The target was the two-component-system connector protein YcgZ, from an unclassified Erwinia.

Target sequence: MRQSGHESENAENHSHFISSPSLPSQQETMGKIVVEILRSGEPLNRKSLCARLLGHLEAASSQEQERHYHQLIELLFGRT

Starting nanobody, numbered sequentially along the chain: QVQLVESGGGLVQAGGSLTLSCVASGRTESIYMMGWFRQAPGKEREFVAAITLSTGSTNYADSVKGRFTISRDDAKNTVYLQMNSLKPEETAVYYCAALVVVTRGRRIVVSEYWGQGTQVTVSS

Structure prediction before any mutation:
Amino acid sequence: MRQSGHESENAENHSHFISSPSLPSQQETMGKIVVEILRSGEPLNRKSLCARLLGHLEAASSQEQERHYHQLIELLFGRT
Amino acid sequence: QVQLVESGGGLVQAGGSLTLSCVASGRTESIYMMGWFRQAPGKEREFVAAITLSTGSTNYADSVKGRFTISRDDAKNTVYLQMNSLKPEETAVYYCAALVVVTRGRRIVVSEYWGQGTQVTVSS
């Protein structure tokens, strides 16, 4: 029984069927952002929320993450 | 730092169409997002549509989805709102707004700018 193309590496290919992990809800992300701001000592307001969300957007690694952060920024856009 | 001027409002019959324009001037290179909001008398201002200028991604309020289209002409620094199948309850002042983002090193500074508004009246 030799190593051959069937060995091993093919078993790990099954993990490729696993879908991407789901994104957090908007509420979960906003809660996290609020805690980040409060821990940093910055004022909590719409501008600081947008700035943090833009920072996360720059670090986003997928289109789904980008859409998630864009939608949160849109929720804050135009609010008094 | 950024000025927004709306145009294209007016009177239209129910079921009709209008195109609103918003021309941005000033430091337009820093605009991240532009959008349209509306306010009917005695009501709170509400979101209508937005476009992210870097990606072209659009978003709409549920009440206008499928009937309104936001678009842009980057060469003219102009954003448009095409409004089709207008309803009387969409009578309002329509405002253009811009979200401006300036990054200096590690600091992100966010500002909002608003136009003066353009009246849209939809008659029965």

All structures here, and all gains, losses and ties, were computed rather than measured.

The first variant carried Met33Glu in the binder's CDR1, where methionine had rested against the target's Glu74 and Phe77. It was predicted to bind worse than the starting design, and no reliable complex emerged. A carboxylate probably suited neither the aromatic ring nor the neighboring negative charge.

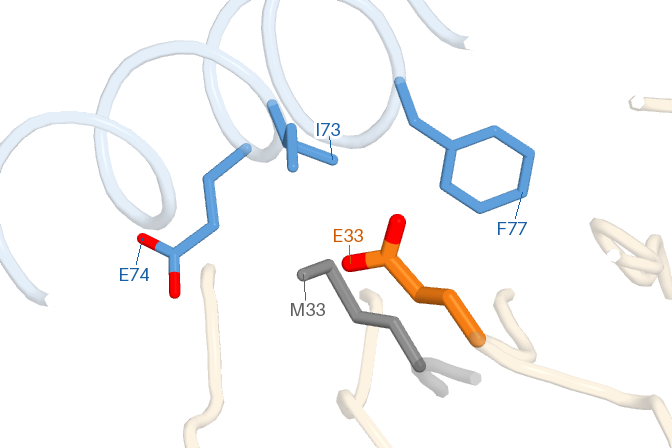
Met33Glu near target Ile73, Glu74 and Phe77, with the old side chain gray, the new one orange and target residues blue, as in all close-ups. Throughout, dashed lines are the polar contacts of just the one model drawn; the description keeps to bonds found in a majority of the models.

Leu99Ser changed a CDR3 leucine that also lay against the target's Phe77. This variant underperformed in silico, and its placement on the target was uncertain. Small, polar serine likely left part of the ring uncovered.

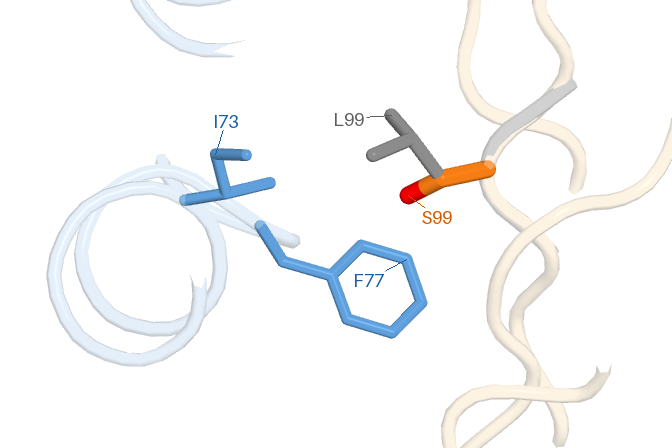
Leu99Ser, overlaid on the earlier pose, with target Ile73 and Phe77.

Ile108Phe, also in CDR3, replaced a side chain touching the target's Ala51 and Leu54. The variant was predicted to bind better and became the parent sequence. Phenylalanine kept those contacts and extended to Gly55 and Glu58. Since glycine leaves a helix surface open, the broad ring probably found room to lie flat there.

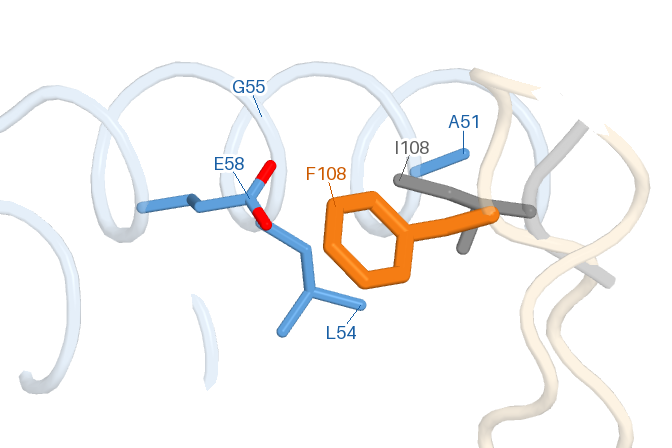
Ile108Phe with target Ala51, Leu54, Gly55 and Glu58.

Phe108Tyr added a hydroxyl to the ring spanning the target's Ala51, Leu54, Gly55 and Glu58. By the score it was about level with the parent sequence, so phenylalanine stayed. Tyrosine covered the same patch and hydrogen-bonded to Glu58, while the binder's Thr52 lost a hydrogen bond to target His70. The ring itself seemed to matter more than the hydroxyl.

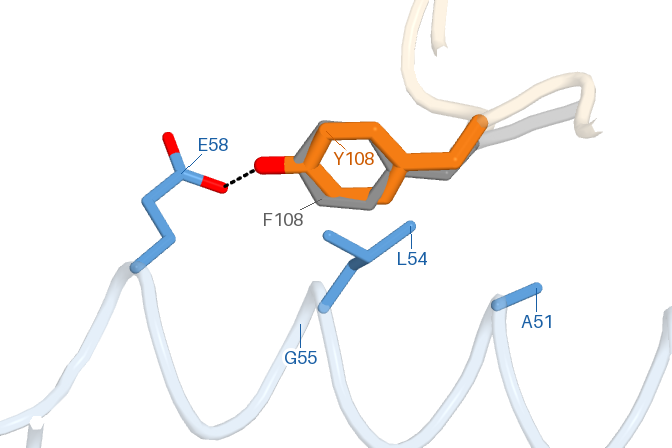
Phe108Tyr with target Ala51, Leu54, Gly55 and Glu58.

In CDR1, Tyr32Gln exchanged a tyrosine that contacted the target's Leu54 and His70 and hydrogen-bonded to the latter. Binding was predicted to be worse, and the complex could not be modelled with confidence. Glutamine can form hydrogen bonds, but presumably could not replace the ring's broad surface.

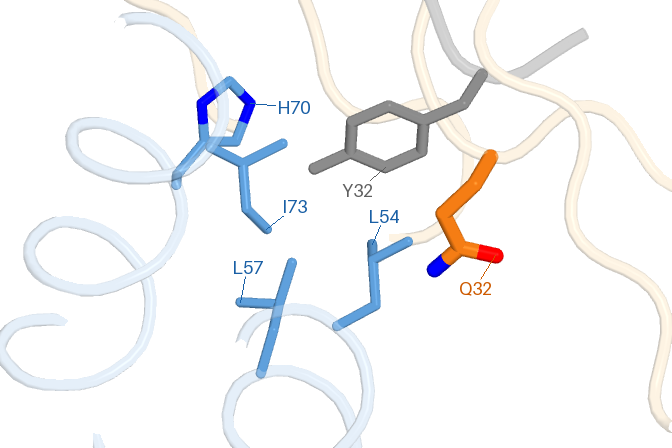
Tyr32Gln with target Leu54, Leu57, His70 and Ile73.

Met33Lys put a positive charge in place of the methionine beside the target's Glu74 and Phe77. It was far inferior by the score and gave no dependable binding geometry. Although lysine could in principle pair with Glu74, both charges had now fared poorly here, suggesting a site that favored a nonpolar side chain.

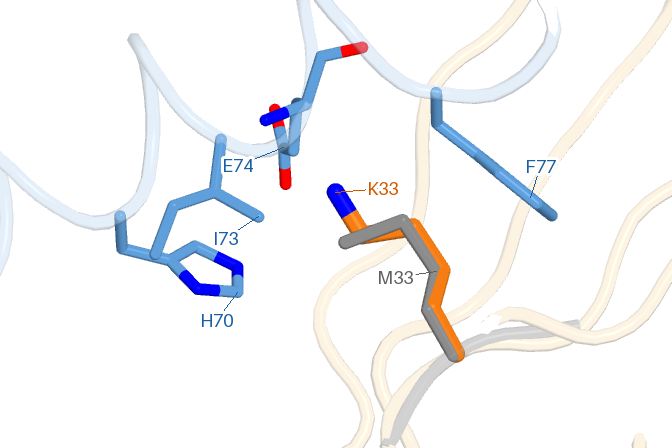
Met33Lys, overlaid on the earlier pose, with target His70, Ile73, Glu74 and Phe77.

Glu112Ser altered a CDR3 glutamate that formed a salt bridge with the target's Arg46 and a hydrogen bond to the backbone of Gly78. The variant underperformed in silico, with no trustworthy pose. Serine, short and neutral, probably could not maintain this polar anchor.

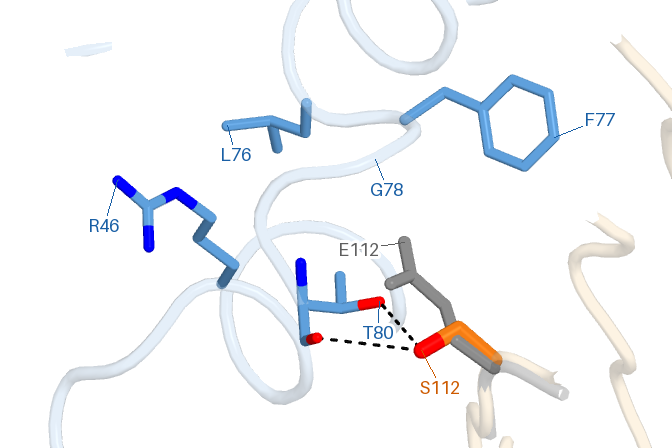
Glu112Ser with target Arg46, Leu76, Phe77, Gly78 and Thr80.

Met33Ile offered a branched side chain where methionine met the target's Glu74 and Phe77. It was predicted to bind far better and joined Phe108 in the parent sequence. Isoleucine kept those contacts and added Ile73. In the binder's CDR2, Thr52 switched from target His70 to a hydrogen bond with Glu74, and Thr55 settled against His70. A stiffer hydrophobic residue may have fitted the helix more snugly and helped seat the adjacent loop.

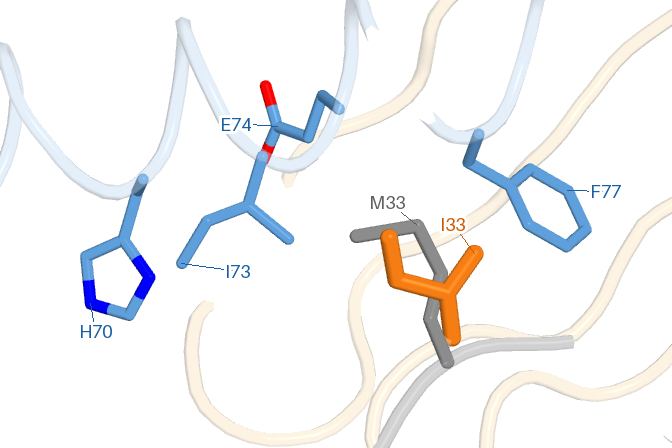
Met33Ile with target His70, Ile73, Glu74 and Phe77.

Thr55Ser removed a methyl group from the CDR2 threonine lying against the target's His70. This variant underperformed in silico by a wide margin. Serine made no lasting contact, and the binder's Ile33 lost touch with target Glu74. The methyl may have supported both the histidine contact and the fit nearby.

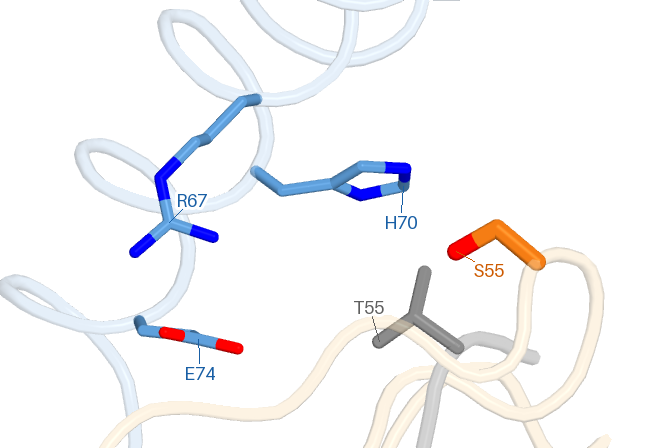
Thr55Ser with target Arg67, His70 and Glu74.

Gly35Thr added a side chain at a CDR1 position that only grazed the target's Phe77. It was predicted to bind far worse. Threonine itself hardly met the ring, and the binder's Ile33, Phe37 and Ala50 all lost contact with it, although Glu112 gained contact. Glycine had probably left the space that let Phe77 settle among its neighbors.

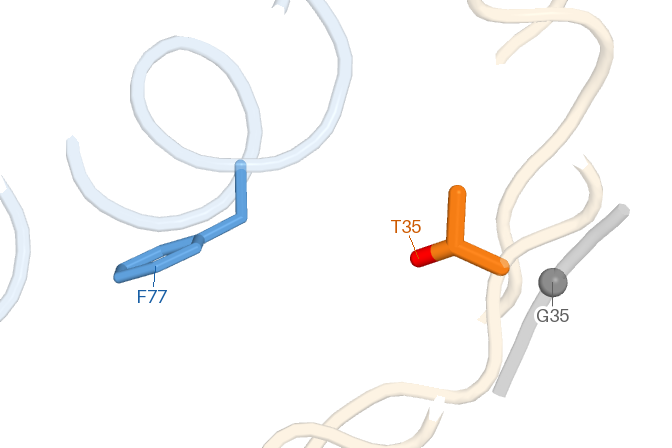
Gly35Thr with target Phe77.

Thr52Lys replaced the CDR2 threonine that hydrogen-bonded to the target's Glu74. The result was far inferior by the score, and no convincing complex was obtained. Despite its complementary charge, lysine was perhaps too long for a spot where a short hydroxyl-bearing residue already reached the glutamate.

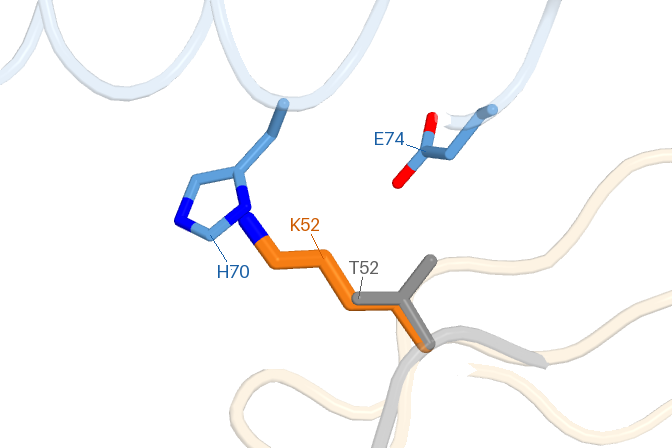
Thr52Lys, overlaid on the earlier pose, with target His70 and Glu74.

Ile33Ala shortened the binder residue contacting the target's Ile73, Glu74 and Phe77. Predicted binding was far worse. Alanine merely brushed Phe77, and the binder's Phe47 and Phe108 lost contacts with target Gly78 and Glu58, respectively, while Glu112 and Trp114 gained contacts with Gly78. Position 33 apparently needed bulk as well as nonpolar character.

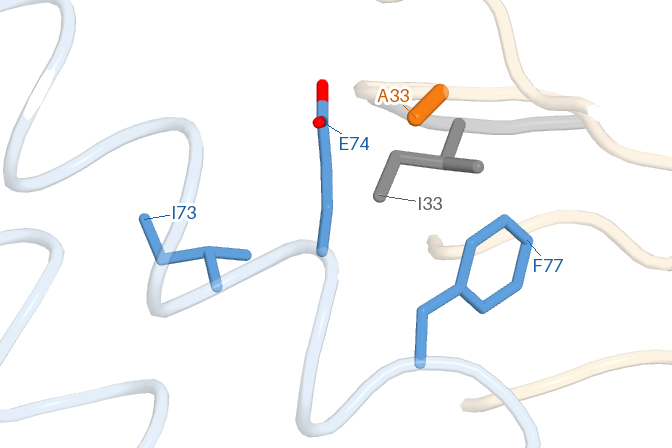
Ile33Ala with target Ile73, Glu74 and Phe77.

Tyr32Ile substituted the binder tyrosine that now lay against the target's Leu54, His70 and Ile73 and still hydrogen-bonded to His70. It heavily underperformed in silico and could not be placed reliably. Isoleucine lacked both the flat ring and the hydroxyl, so hydrophobicity alone seemed insufficient.

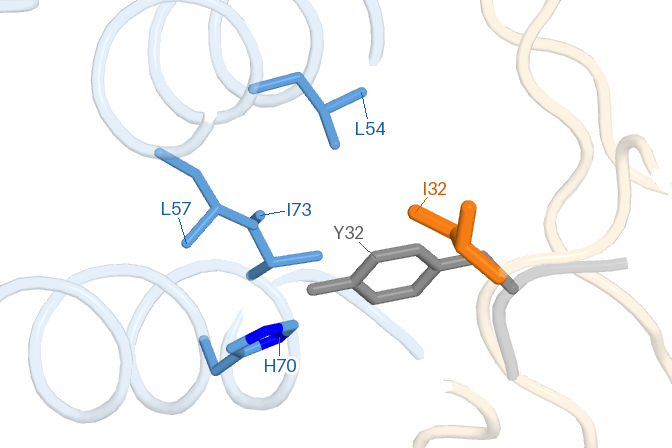
Tyr32Ile with target Leu54, Leu57, His70 and Ile73.

Gly35Ser introduced a small polar side chain where the binder's glycine skimmed the target's Phe77. This variant was far inferior by the score. Serine made no persistent target contact, and the binder's Ala50 and Ala97 lost Phe77 while Glu112 picked it up. As with threonine, the added atoms likely displaced the ring from its pocket.

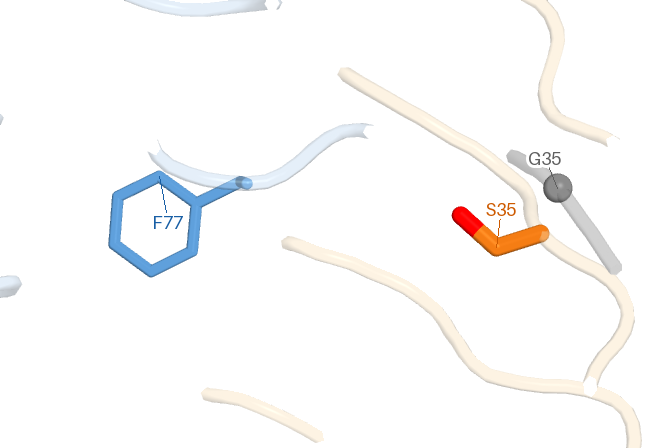
Gly35Ser with target Phe77.

Tyr32Leu placed leucine at the binder position that touched the target's Leu54, His70 and Ile73. It was predicted to bind far worse. Leucine only grazed those residues and could not hydrogen-bond to His70. The binder's Asn59 also lost its bond to target Glu74, amid other shifts. Together with glutamine and isoleucine, this suggested that tyrosine's ring and hydroxyl were hard to replace, though their contributions were never separated.

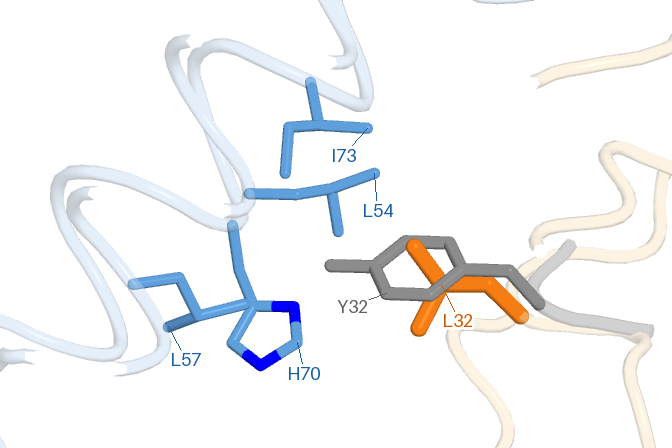
Tyr32Leu with target Leu54, Leu57, His70 and Ile73.

Thr103Arg changed a CDR3 residue that had no consistent contact with the target. The variant outperformed the parent sequence in silico and replaced it. Arginine formed a salt bridge with target Glu58. Its length and charge probably let it add an interaction at the rim without disturbing the core.

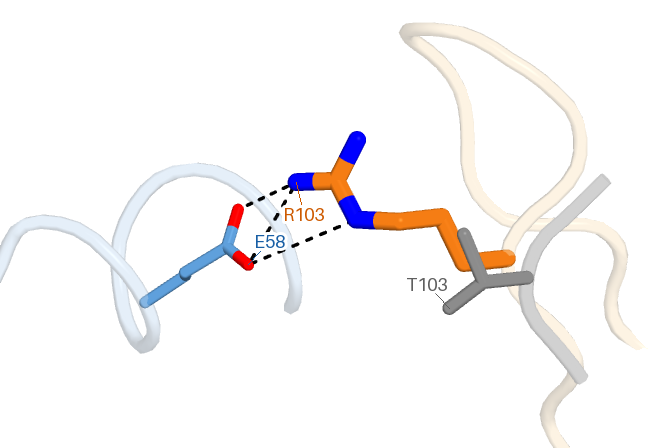
Thr103Arg with target Glu58.

Ser57Arg put arginine in CDR2, where serine had lightly touched the target's Glu74. It was inferior by the score. Arginine formed a salt bridge with Glu74 and contacted Gln71, but also came close to the target's Arg67. Repulsion between the like charges may have outweighed the new pairing.

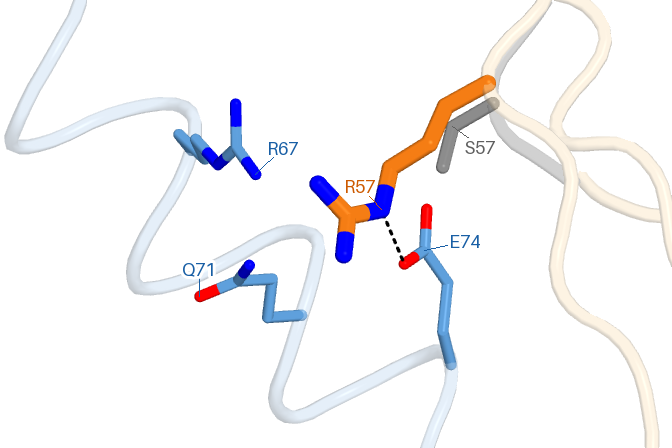
Ser57Arg with target Arg67, Gln71 and Glu74.

Asn59Leu exchanged a CDR2 asparagine that hydrogen-bonded to the target's Glu74. Predicted binding was about the same, and the substitution was not kept. Leucine rested against Glu74, while the binder's Ser57 gained a hydrogen bond to it and Tyr32 gained contact with target Leu54. These changes may have offset the lost bond.

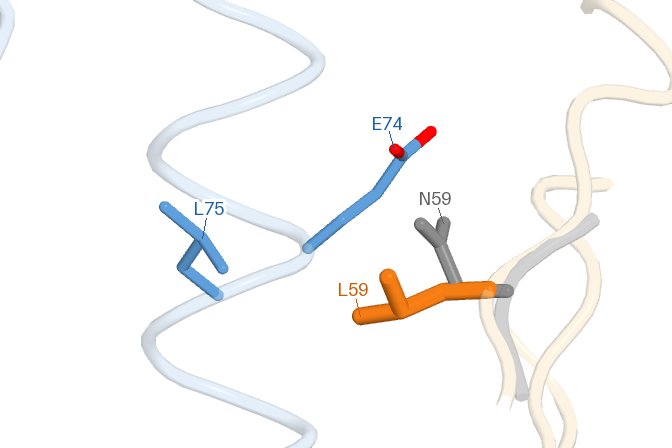
Asn59Leu with target Glu74 and Leu75.

The best design combined Met33Ile, Thr103Arg and Ile108Phe. It was predicted to bind far better than the starting nanobody, with a confidently modelled interface.

Final sequence: QVQLVESGGGLVQAGGSLTLSCVASGRTESIYIMGWFRQAPGKEREFVAAITLSTGSTNYADSVKGRFTISRDDAKNTVYLQMNSLKPEETAVYYCAALVVVRRGRRFVVSEYWGQGTQVTVSS

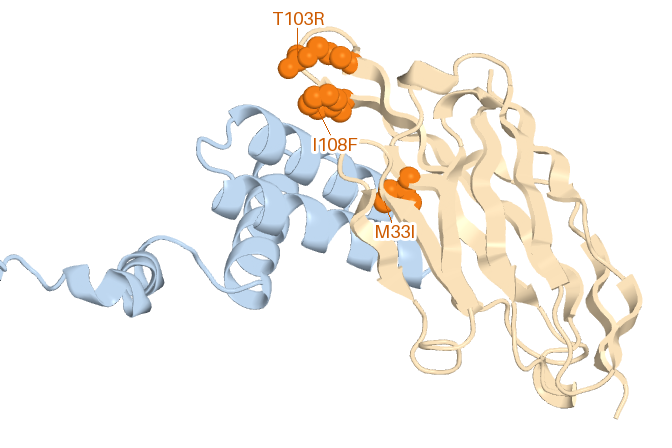
The final complex, with the target pale blue, the binder pale orange and side chains that differ from the start as orange spheres.

Overall, the predictions favored a binder that enclosed the target's Phe77 in a nonpolar pocket, lined by Ile33, Phe37, Phe47, Ala50, Ala97 and Leu99, with Gly35 leaving room. They favored Tyr32 and Thr55 against target His70, and an aromatic residue at binder position 108 across target Ala51, Leu54, Gly55 and Glu58. Among polar contacts, they favored the short Thr52 at target Glu74, Glu112 opposite target Arg46, and Arg103 opposite target Glu58. Binder position 59 tolerated either asparagine or leucine.

On the binder, the predictions disfavored charge or too little bulk at position 33, even a small side chain at 35, nonaromatic replacements at 32, and trimming 55, 99 or 112 to serine. They also disfavored long positive residues at 52 or 57, despite the nearby target Glu74. Added charge helped only at position 103, which had been idle and lay within reach of an opposite charge.